The target is a maltose O-acetyltransferase domain protein from Lactobacillaceae, and the sequence shown may be just one domain of it. The binder is a nanobody.

Target sequence: MTILNNVLIGMEKRGKRAGIPLIGSKVHIASGAVIVGKVKIGNNVLIAANSFVNFDVPDNSIVIGNKIIKNDKATDSYI

Starting nanobody: EVQLVESGGGVVQPGGSLRLSCVASRIGYRIGLMAWYRQTPGNQRDWLATILKDGSADYADSVKGRFTVSRDNAKNTVYLQMNSLRPEDTALYYCRDELTQYWGQGTLVTVSS

Computed backbone of the complex, before any changes:
Amino acid sequence: MTILNNVLIGMEKRGKRAGIPLIGSKVHIASGAVIVGKVKIGNNVLIAANSFVNFDVPDNSIVIGNKIIKNDKATDSYI
Amino acid sequence: EVQLVESGGGVVQPGGSLRLSCVASRIGYRIGLMAWYRQTPGNQRDWLATILKDGSADYADSVKGRFTVSRDNAKNTVYLQMNSLRPEDTALYYCRDELTQYWGQGTLVTVSS
Repeated sequence: MTILNNVLIGMEKRGKRAGIPLIGSKVHIASGAVIVGKVKIGNNVLIAANSFVNFDVPDNSIVIGNKIIKNDKATDSYI
Repeated sequence: EVQLVESGGGVVQPGGSLRLSCVASRIGYRIGLMAWYRQTPGNQRDWLATILKDGSADYADSVKGRFTVSRDNAKNTVYLQMNSLRPEDTALYYCRDELTQYWGQGTLVTVSS
């Protein structure tokens, strides 16, 4: 897992997403991204800069902002 | 200061083709996860395509099959080949580096009879 500058990985204390993120293998998290609450981040996931992630992300994905794009090569050139 | 500079916009008839380019001008800056967007007046910028460093690309449904994104890492440049253009493709086209969030200035594409 690669985490760049100013990344926040945090828990939520209340609500339906109370808990902490679960993060899979081969995950690249670009600068300023925020991942919060009880969400699952799958394997082979690239999270673009300043993305805000409070939702589950499937395996083999690129996240840009709040958009999920399926891609089997998401992290190959970035890990 | 990093500048992303789009070029290649212009006026074409429906069914025509254009090739856009986006080059980064800062020495030492390497383009990362590159994307193309477009914007019509009064609307948010719409995502069109994204290309990974190794050339793997993904497209919005509205342009899949008609647009092809490519990159030349040695020239620090990303391209958008637009084929089978329609009037609804008329927009200001932007490139963006999704790992640094730099934008270009935009290049205008007008598709009209």

The site combines strands bearing the target's His28, Leu46, Ile62, Ile64, Lys67 and Ile69 with loops that include Leu4, Ser31, Ala49, Asn50, Asn71, Lys73, Ser77 and Tyr78. Numbering runs sequentially along each chain and follows no antibody scheme.

Every structure and outcome here is computed, not measured. Each round mutates the template, the best nanobody so far, and is compared with it.

## Round 1

What happens with Gly32Phe in CDR1, Lys53Arg and Asp54Tyr in CDR2, and Glu98Gln in CDR3?

Result: The variant ranks far worse. It has no reliable predicted pose, so its contacts are unknown. In the template, Gly32 grazes target Tyr78 and Lys53 packs against it, so larger side chains may crowd this area. No single mutation can be blamed.

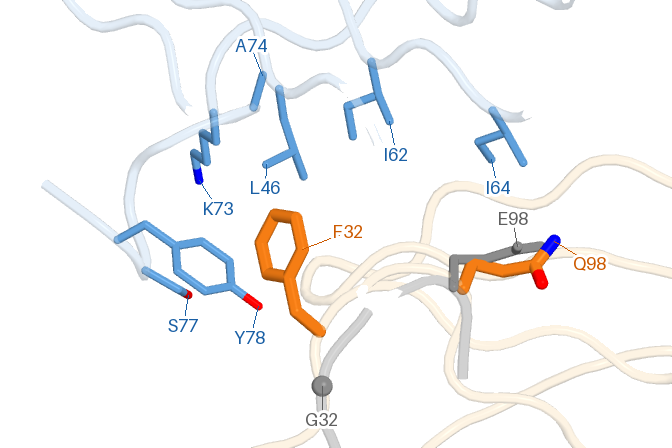
Glu98Gln and Gly32Phe with target Leu46, Ile62, Ile64 and Tyr78; close-ups show old side chains in gray, new ones in orange and target residues in blue. Only one of the repeated predictions is pictured each time, with dashes for its possible hydrogen bonds; the discussion ignores those that don't recur across predictions.

## Round 2

How does Ser56Asp in CDR2 fare alongside Leu99Tyr in CDR3?

Result: The pair ranks far worse, with no dependable pose. The template's Ser56 hydrogen-bonds to target Asn71 and touches Lys73, while its Leu99 rests on target Tyr78. Both replacements seem chemically reasonable, and these contacts do not explain the loss.

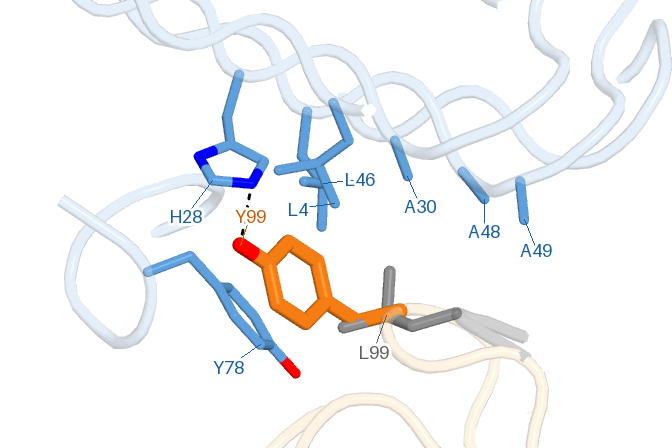
Leu99Tyr with target Leu4, His28, Leu46 and Tyr78.

## Round 3

What follows from Thr50Phe and Lys53Asn in CDR2, plus Glu98Tyr?

Result: This combination ranks far worse and cannot be placed with confidence. The binder's Thr50 skims target Ile64 and Ile69, and its Glu98 also meets Ile64. Aromatic rings at both positions may compete for space, though shortening Lys53 could matter too.

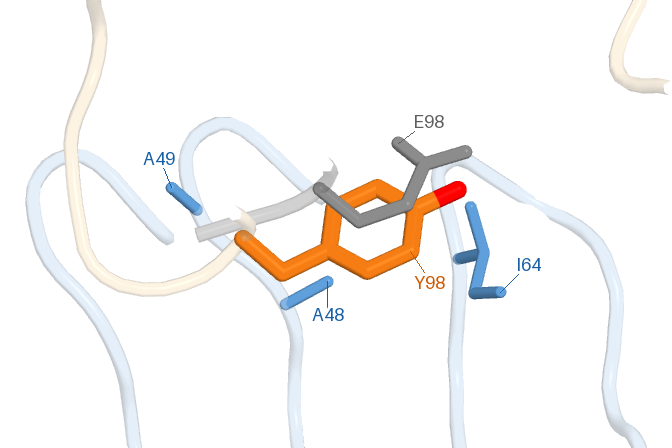
Glu98Tyr with target Ala48, Ala49 and Ile64.

## Round 4

How does the design respond to Ser56Leu with the CDR3 mutations Glu98Val, Leu99Met and Gln101Asn?

Result: It ranks worse. Met99 reaches beyond target Tyr78 to His28, Ala30 and Leu46, and Val98 keeps the backbone hydrogen bond to target Ala49. However, Leu56 cannot hydrogen-bond to target Asn71, and Asn101 drops the bonds to target Ala49 and Asn50. The binder's Leu52 also leaves target Ile62 and Tyr78. Together, these losses may outweigh the new packing.

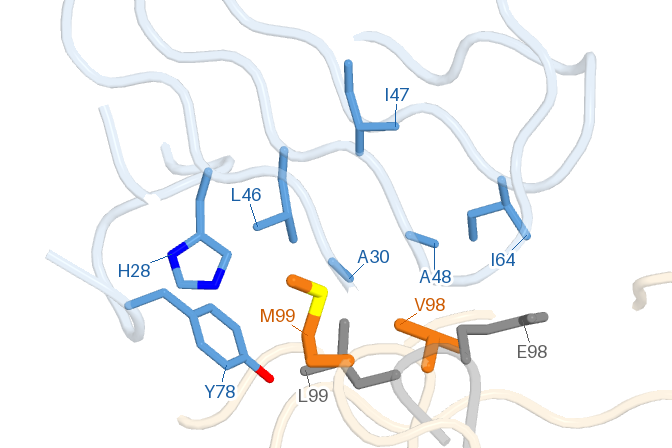
Leu99Met and Glu98Val with target His28, Ala30, Leu46, Ala48 and Tyr78.

## Round 5

What do Gly32Phe and the CDR2 mutation Asp58Tyr do together?

Result: They rank far worse, leaving the pose uncertain. The template's Asp58 lies against target Ile69 and hydrogen-bonds to Asn71. Gly32Phe also appears in round 1, which casts suspicion on bulk at binder position 32 without proving the case.

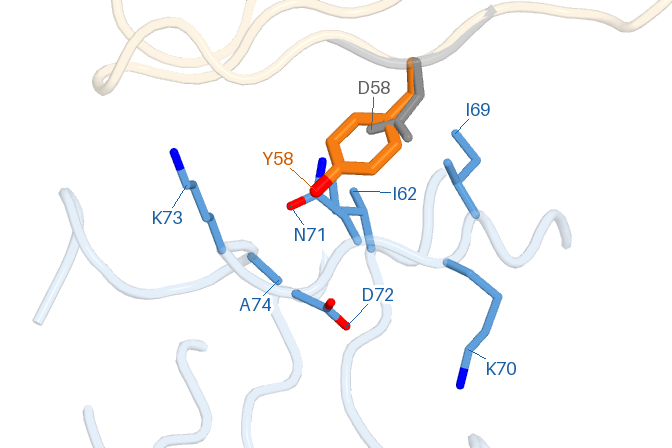
Asp58Tyr, with the variant laid onto the earlier design's pose, near target Ile62, Ile69 and Asn71.

## Round 6

Where do Lys53Asn, Ser56His and Gln101Tyr leave the design?

Result: It ranks far worse, and no trustworthy pose emerges. All three original residues form hydrogen bonds: Lys53 through its backbone to target Tyr78, Ser56 to target Asn71, and Gln101 to target Ala49 and Asn50. Reshaping them together may disturb too much of the interface.

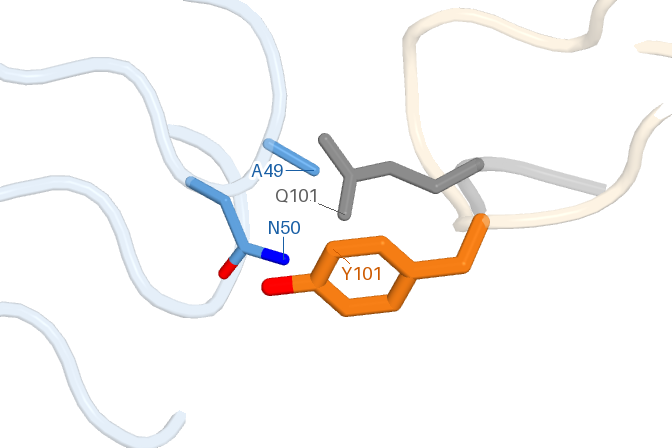
Gln101Tyr, with the variant laid onto the earlier design's pose, near target Ala49 and Asn50.

## Round 7

What comes of Arg30Tyr in CDR1 with Ser56Asp and Gln101Ala?

Result: The variant ranks better and becomes the template, carrying all three mutations forward. Asp56 keeps the hydrogen bond to target Asn71 and adds a salt bridge to the positively charged Lys73. An unfavorable approach between binder Asp54 and target Asp76 also disappears.

Ala101 gives up the glutamine's hydrogen bonds, so these appear dispensable, and binder position 30 has no steady contact before or after. Better charge matching is a plausible cause, although Asp56 is not enough in round 2.

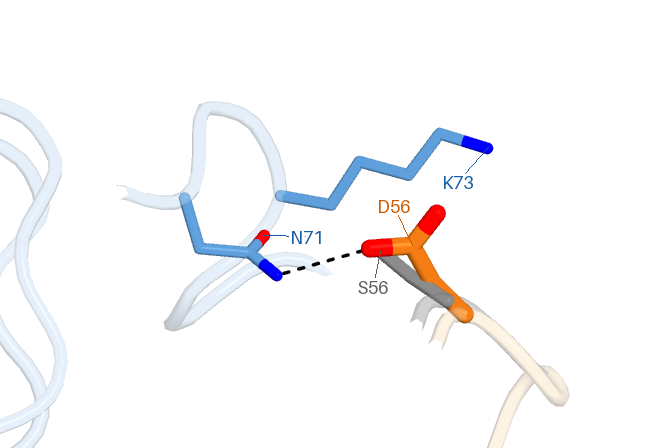
Ser56Asp with target Asn71 and Lys73.

## Round 8

How do Gly32His and Leu33Ile in CDR1 combine with Asp58Glu and Leu99Phe?

Result: The set ranks far worse and yields no convincing pose. Binder residues 32, 33 and 99 all border target Tyr78 in the template, so changing their shapes together may spoil the fit. Glu58 keeps its charge, but its extra length might misplace the hydrogen bond to target Asn71.

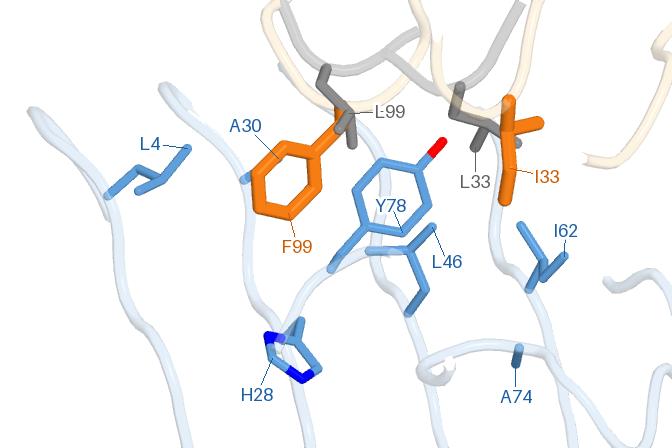
Leu99Phe and Leu33Ile with target His28, Leu46, Ile62 and Tyr78.

## Round 9

What is the effect of Asp58Tyr with Leu99Ala?

Result: The design ranks far worse, with its placement unresolved. Alanine removes most of the side chain that packs on target Tyr78, and tyrosine replaces the carboxylate that bonds to target Asn71. Either could be responsible.

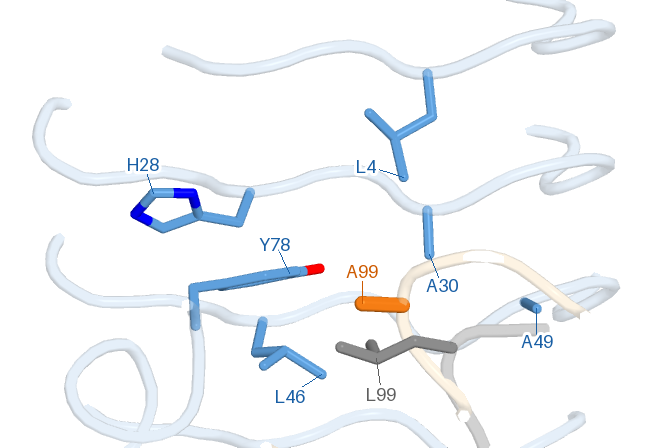
Leu99Ala with target His28, Leu46 and Tyr78.

## Round 10

How do Leu33Val, Asp54Glu and Asp58Phe perform?

Result: Together they rank far worse, without a credible pose. Phe58 cannot keep the side-chain hydrogen bond to target Asn71, though its ring could suit the neighboring Ile69. The template's Leu33 and Asp54 make only slight contact, and the cause remains unclear.

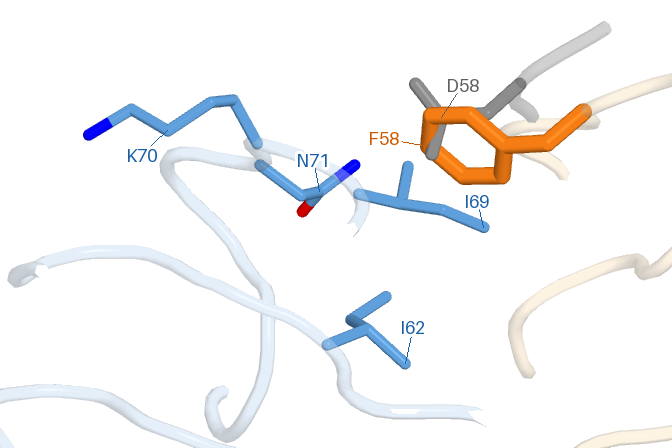
Asp58Phe with target Ile62, Ile69 and Asn71.

## Round 11

What happens when Leu99Tyr is paired with Thr100His in CDR3?

Result: The pair ranks worse. Tyr99 nevertheless spreads across target Leu4, His28, Ala30, Leu46 and Tyr78, hydrogen-bonding to His28 and, backbone to backbone, to Ser31. His100 only brushes the target.

Elsewhere, binder Leu33 settles onto target Leu46 and Tyr78, while binder Leu52 loses target Ile62 and Tyr78, and binder Lys53 loses a hydrogen bond to target Ser77. The gains around CDR3 may come at CDR2's expense.

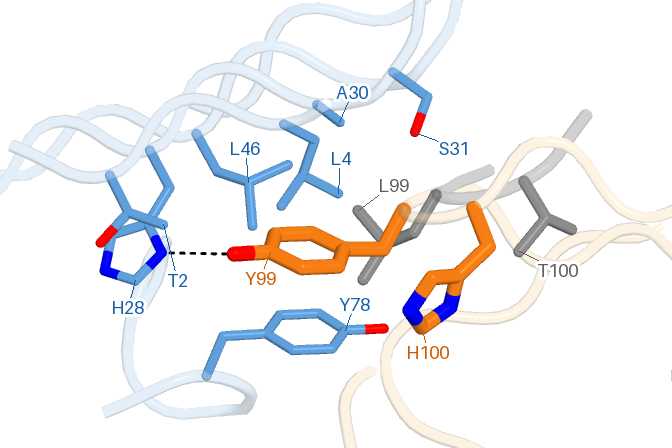
Leu99Tyr and Thr100His with target Leu4, His28, Ser31, Leu46 and Tyr78.

## Round 12

What about Leu52Glu in CDR2, with Asp58Gln and Thr100Arg?

Result: This variant ranks far worse and has no settled pose. The template's Leu52 nestles among target Ile62, Lys73, Ala74 and Tyr78. Putting a charge in that largely nonpolar spot is probably costly, but the other mutations may contribute.

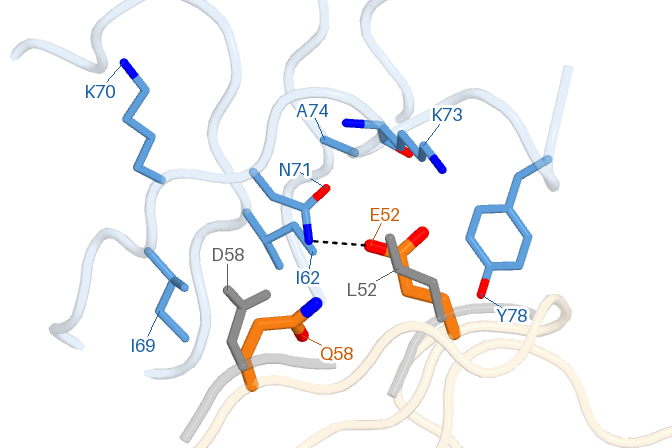
Leu52Glu and Asp58Gln with target Ile62, Ile69, Asn71, Lys73 and Tyr78.

## Round 13

How does the nanobody fare with Leu33Gly and Asp58Lys?

Result: It ranks far worse, and the prediction offers no firm placement. Glycine removes the side chain beside target Leu46, Ile62 and Tyr78 and may loosen CDR1. Lys58 brings positive charge toward a region that already holds target Lys67 and Lys73, another possible cost.

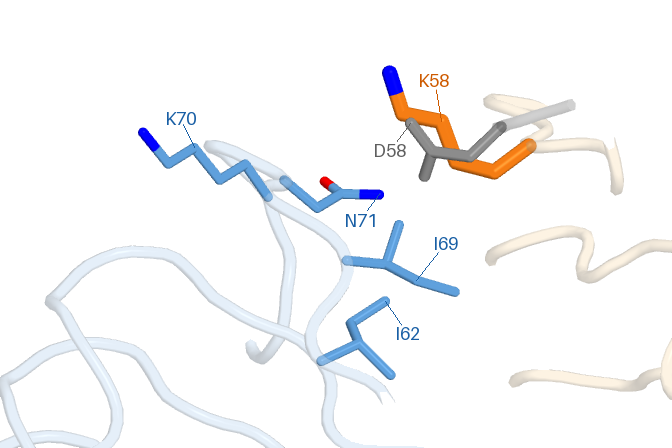
Asp58Lys with target Ile62, Ile69, Lys70 and Asn71.

## Round 14

What do Leu33Val, Asp58Phe, Leu99Tyr and Thr100His do as a group?

Result: The group ranks better, and all four enter the template. Tyr99 packs against target Leu4, His28, Leu46 and Tyr78, with hydrogen bonds to His28 and Ser31. Val33 sits on target Leu46 and Tyr78, its backbone bonding to the latter. Phe58 trades a hydrogen bond for packing across target Ile62, Ile69 and Asn71, while His100 stays peripheral. Binder Trp47 gains target Ile64 and binder Asp54 forms a salt bridge with target Lys73, although binder Leu52 loses some packing.

Only Val33 and Phe58 separate this design from round 11, so one or both make the difference. Phe58 may supply the cover over target Ile62 that is lost there. Yet both also appear in round 10, so their value seems to depend on the accompanying residues.

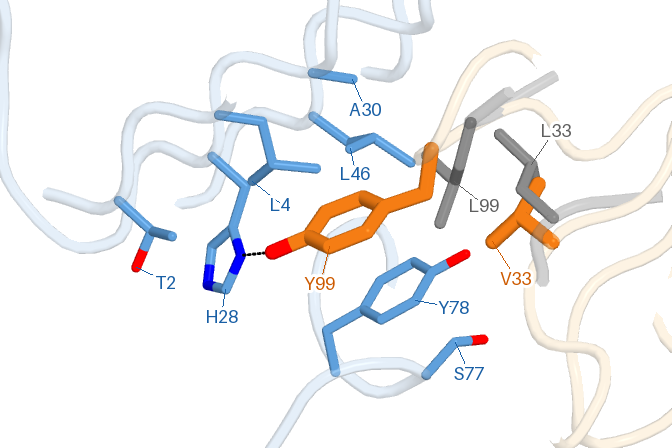
Leu99Tyr and Leu33Val with target Leu4, His28, Leu46 and Tyr78.

## Round 15

What changes with Asp54Glu and the CDR3 mutation Arg96Met?

Result: The design ranks better, and both mutations are kept. Glu54 packs against target Lys73 in place of a salt bridge, and Met96 gives up the arginine's hydrogen bonds to target Ala49 and Asn50. Meanwhile, binder Leu52 regains target Lys73 and binder Asp56 recovers its hydrogen bond to target Asn71. CDR2 may be seated better, but the contacts explain the gain only partly.

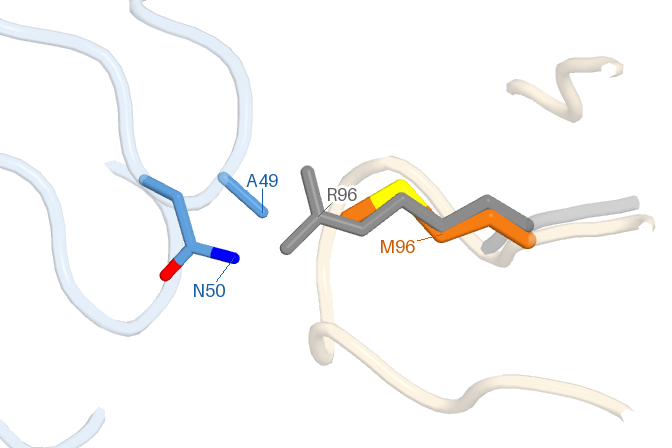
Arg96Met with target Ala49 and Asn50.

## Round 16

How do Leu52Lys, Lys53Phe, Tyr99Phe and His100Arg affect the design?

Result: It ranks far worse, lacking a reliable pose. Lys52 puts a positive charge where leucine touches target Ile62 and Lys73, which could cause repulsion. Phe99 lacks the hydroxyl available to bond with target His28, and Phe53 alters the residue lying on target Ser77. Their effects cannot be separated.

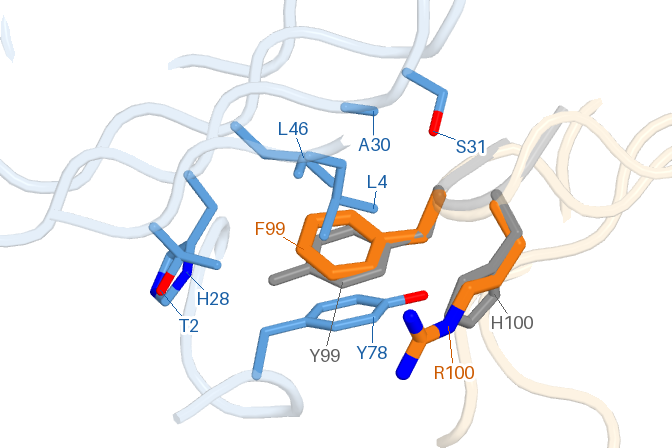
Tyr99Phe and His100Arg with target Leu4, His28, Ser31, Leu46 and Tyr78.

## Round 17

What follows from Leu52Thr, Asp56Glu, Glu98Leu and Tyr99Gly?

Result: The variant ranks far worse. Gly99 forms backbone hydrogen bonds to target His28 and Tyr78 but loses all the ring's packing. Thr52 hardly reaches target Ile62, and Glu56 keeps the bond to target Asn71 without the salt bridge to Lys73. Binder Trp47 and Lys53 lose contacts too. Leu98 adds packing on target Ile64, apparently too little to compensate.

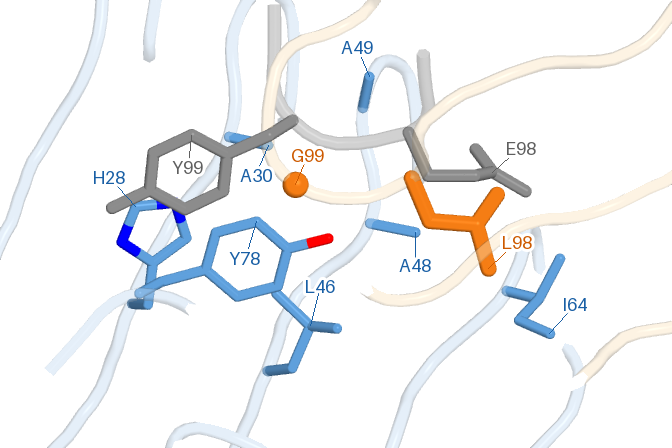
Tyr99Gly and Glu98Leu with target His28, Leu46, Ala48, Ile64 and Tyr78.

## Round 18

Where do Thr50Gly, Met96Ile and Glu98Trp take the design?

Result: This set ranks far worse, and its pose is undetermined. Glycine removes the side chain that now packs on target Ile64. Tryptophan may be too large beside target Ala48 and Ala49, where binder residue 98 makes its backbone hydrogen bond. Met96 has little contact to lose.

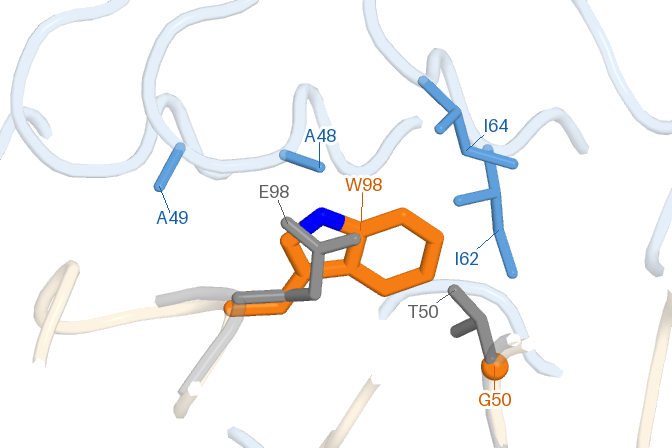
Glu98Trp and Thr50Gly with target Ala48, Ala49, Ile62 and Ile64.

## Round 19

What is the outcome of Phe58Asn, Glu98Asp and Tyr99Phe?

Result: The trio ranks far worse. Asp98 preserves the glutamate's contacts, and Phe99 keeps the ring packing and the bonds to target Ser31 but loses the hydrogen bond to His28. Asn58 hydrogen-bonds to target Asn71 and no longer reaches Ile62. Reduced nonpolar cover and the missing hydroxyl are the likeliest causes, though neither is tested alone.

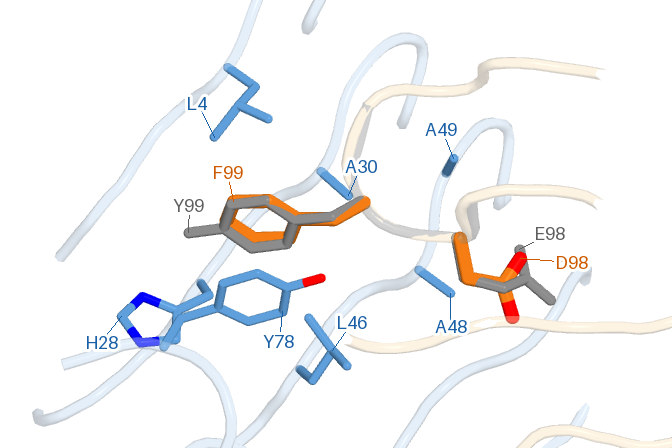
Tyr99Phe and Glu98Asp with target Leu4, His28, Leu46, Ala48 and Ala49.

## What the predictions favor

The best design comes from round 15. It ranks far better than the starting nanobody and has a confidently predicted interface. It carries Arg30Tyr, Leu33Val, Asp54Glu, Ser56Asp, Asp58Phe, Arg96Met, Leu99Tyr, Thr100His and Gln101Ala.

Final nanobody: EVQLVESGGGVVQPGGSLRLSCVASRIGYYIGVMAWYRQTPGNQRDWLATILKEGDAFYADSVKGRFTVSRDNAKNTVYLQMNSLRPEDTALYYCMDEYHAYWGQGTLVTVSS

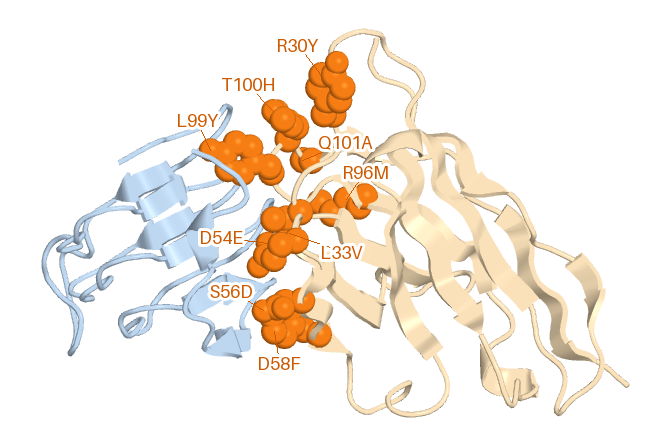
The final complex, with the target in pale blue, the binder in pale orange and side chains that differ from the start as orange spheres.

The predictions favor covering two largely nonpolar patches together. On the first, formed by target Leu4, His28, Leu46 and Tyr78, binder Tyr99 supplies a ring and a hydrogen bond to His28, with a compact Val33 alongside. On the second, formed by target Ile62, Ile64 and Ile69, the binder uses aromatic Phe58 and framework Trp47, nonpolar Leu52 and small Thr50.

Around these patches, the favored design has a short acidic side chain, Asp56, facing target Asn71 and Lys73, with Glu54 nearby. Binder residues 33, 53, 98 and 99 make backbone hydrogen bonds to target Tyr78, Ser77, Ala49 and Ser31, respectively. Side-chain hydrogen bonds from binder positions 96 and 101 appear unnecessary.

The predictions argue against bulky rings at binder positions 32, 50 and 98, charge at 52, lysine at 58, and very small residues at 33, 50 and 99. Each warning rests on combined mutations and is tentative. Context matters throughout: Tyr99 and Phe58 each appear in variants that rank worse, and the favored arrangement has them together, supported by Val33.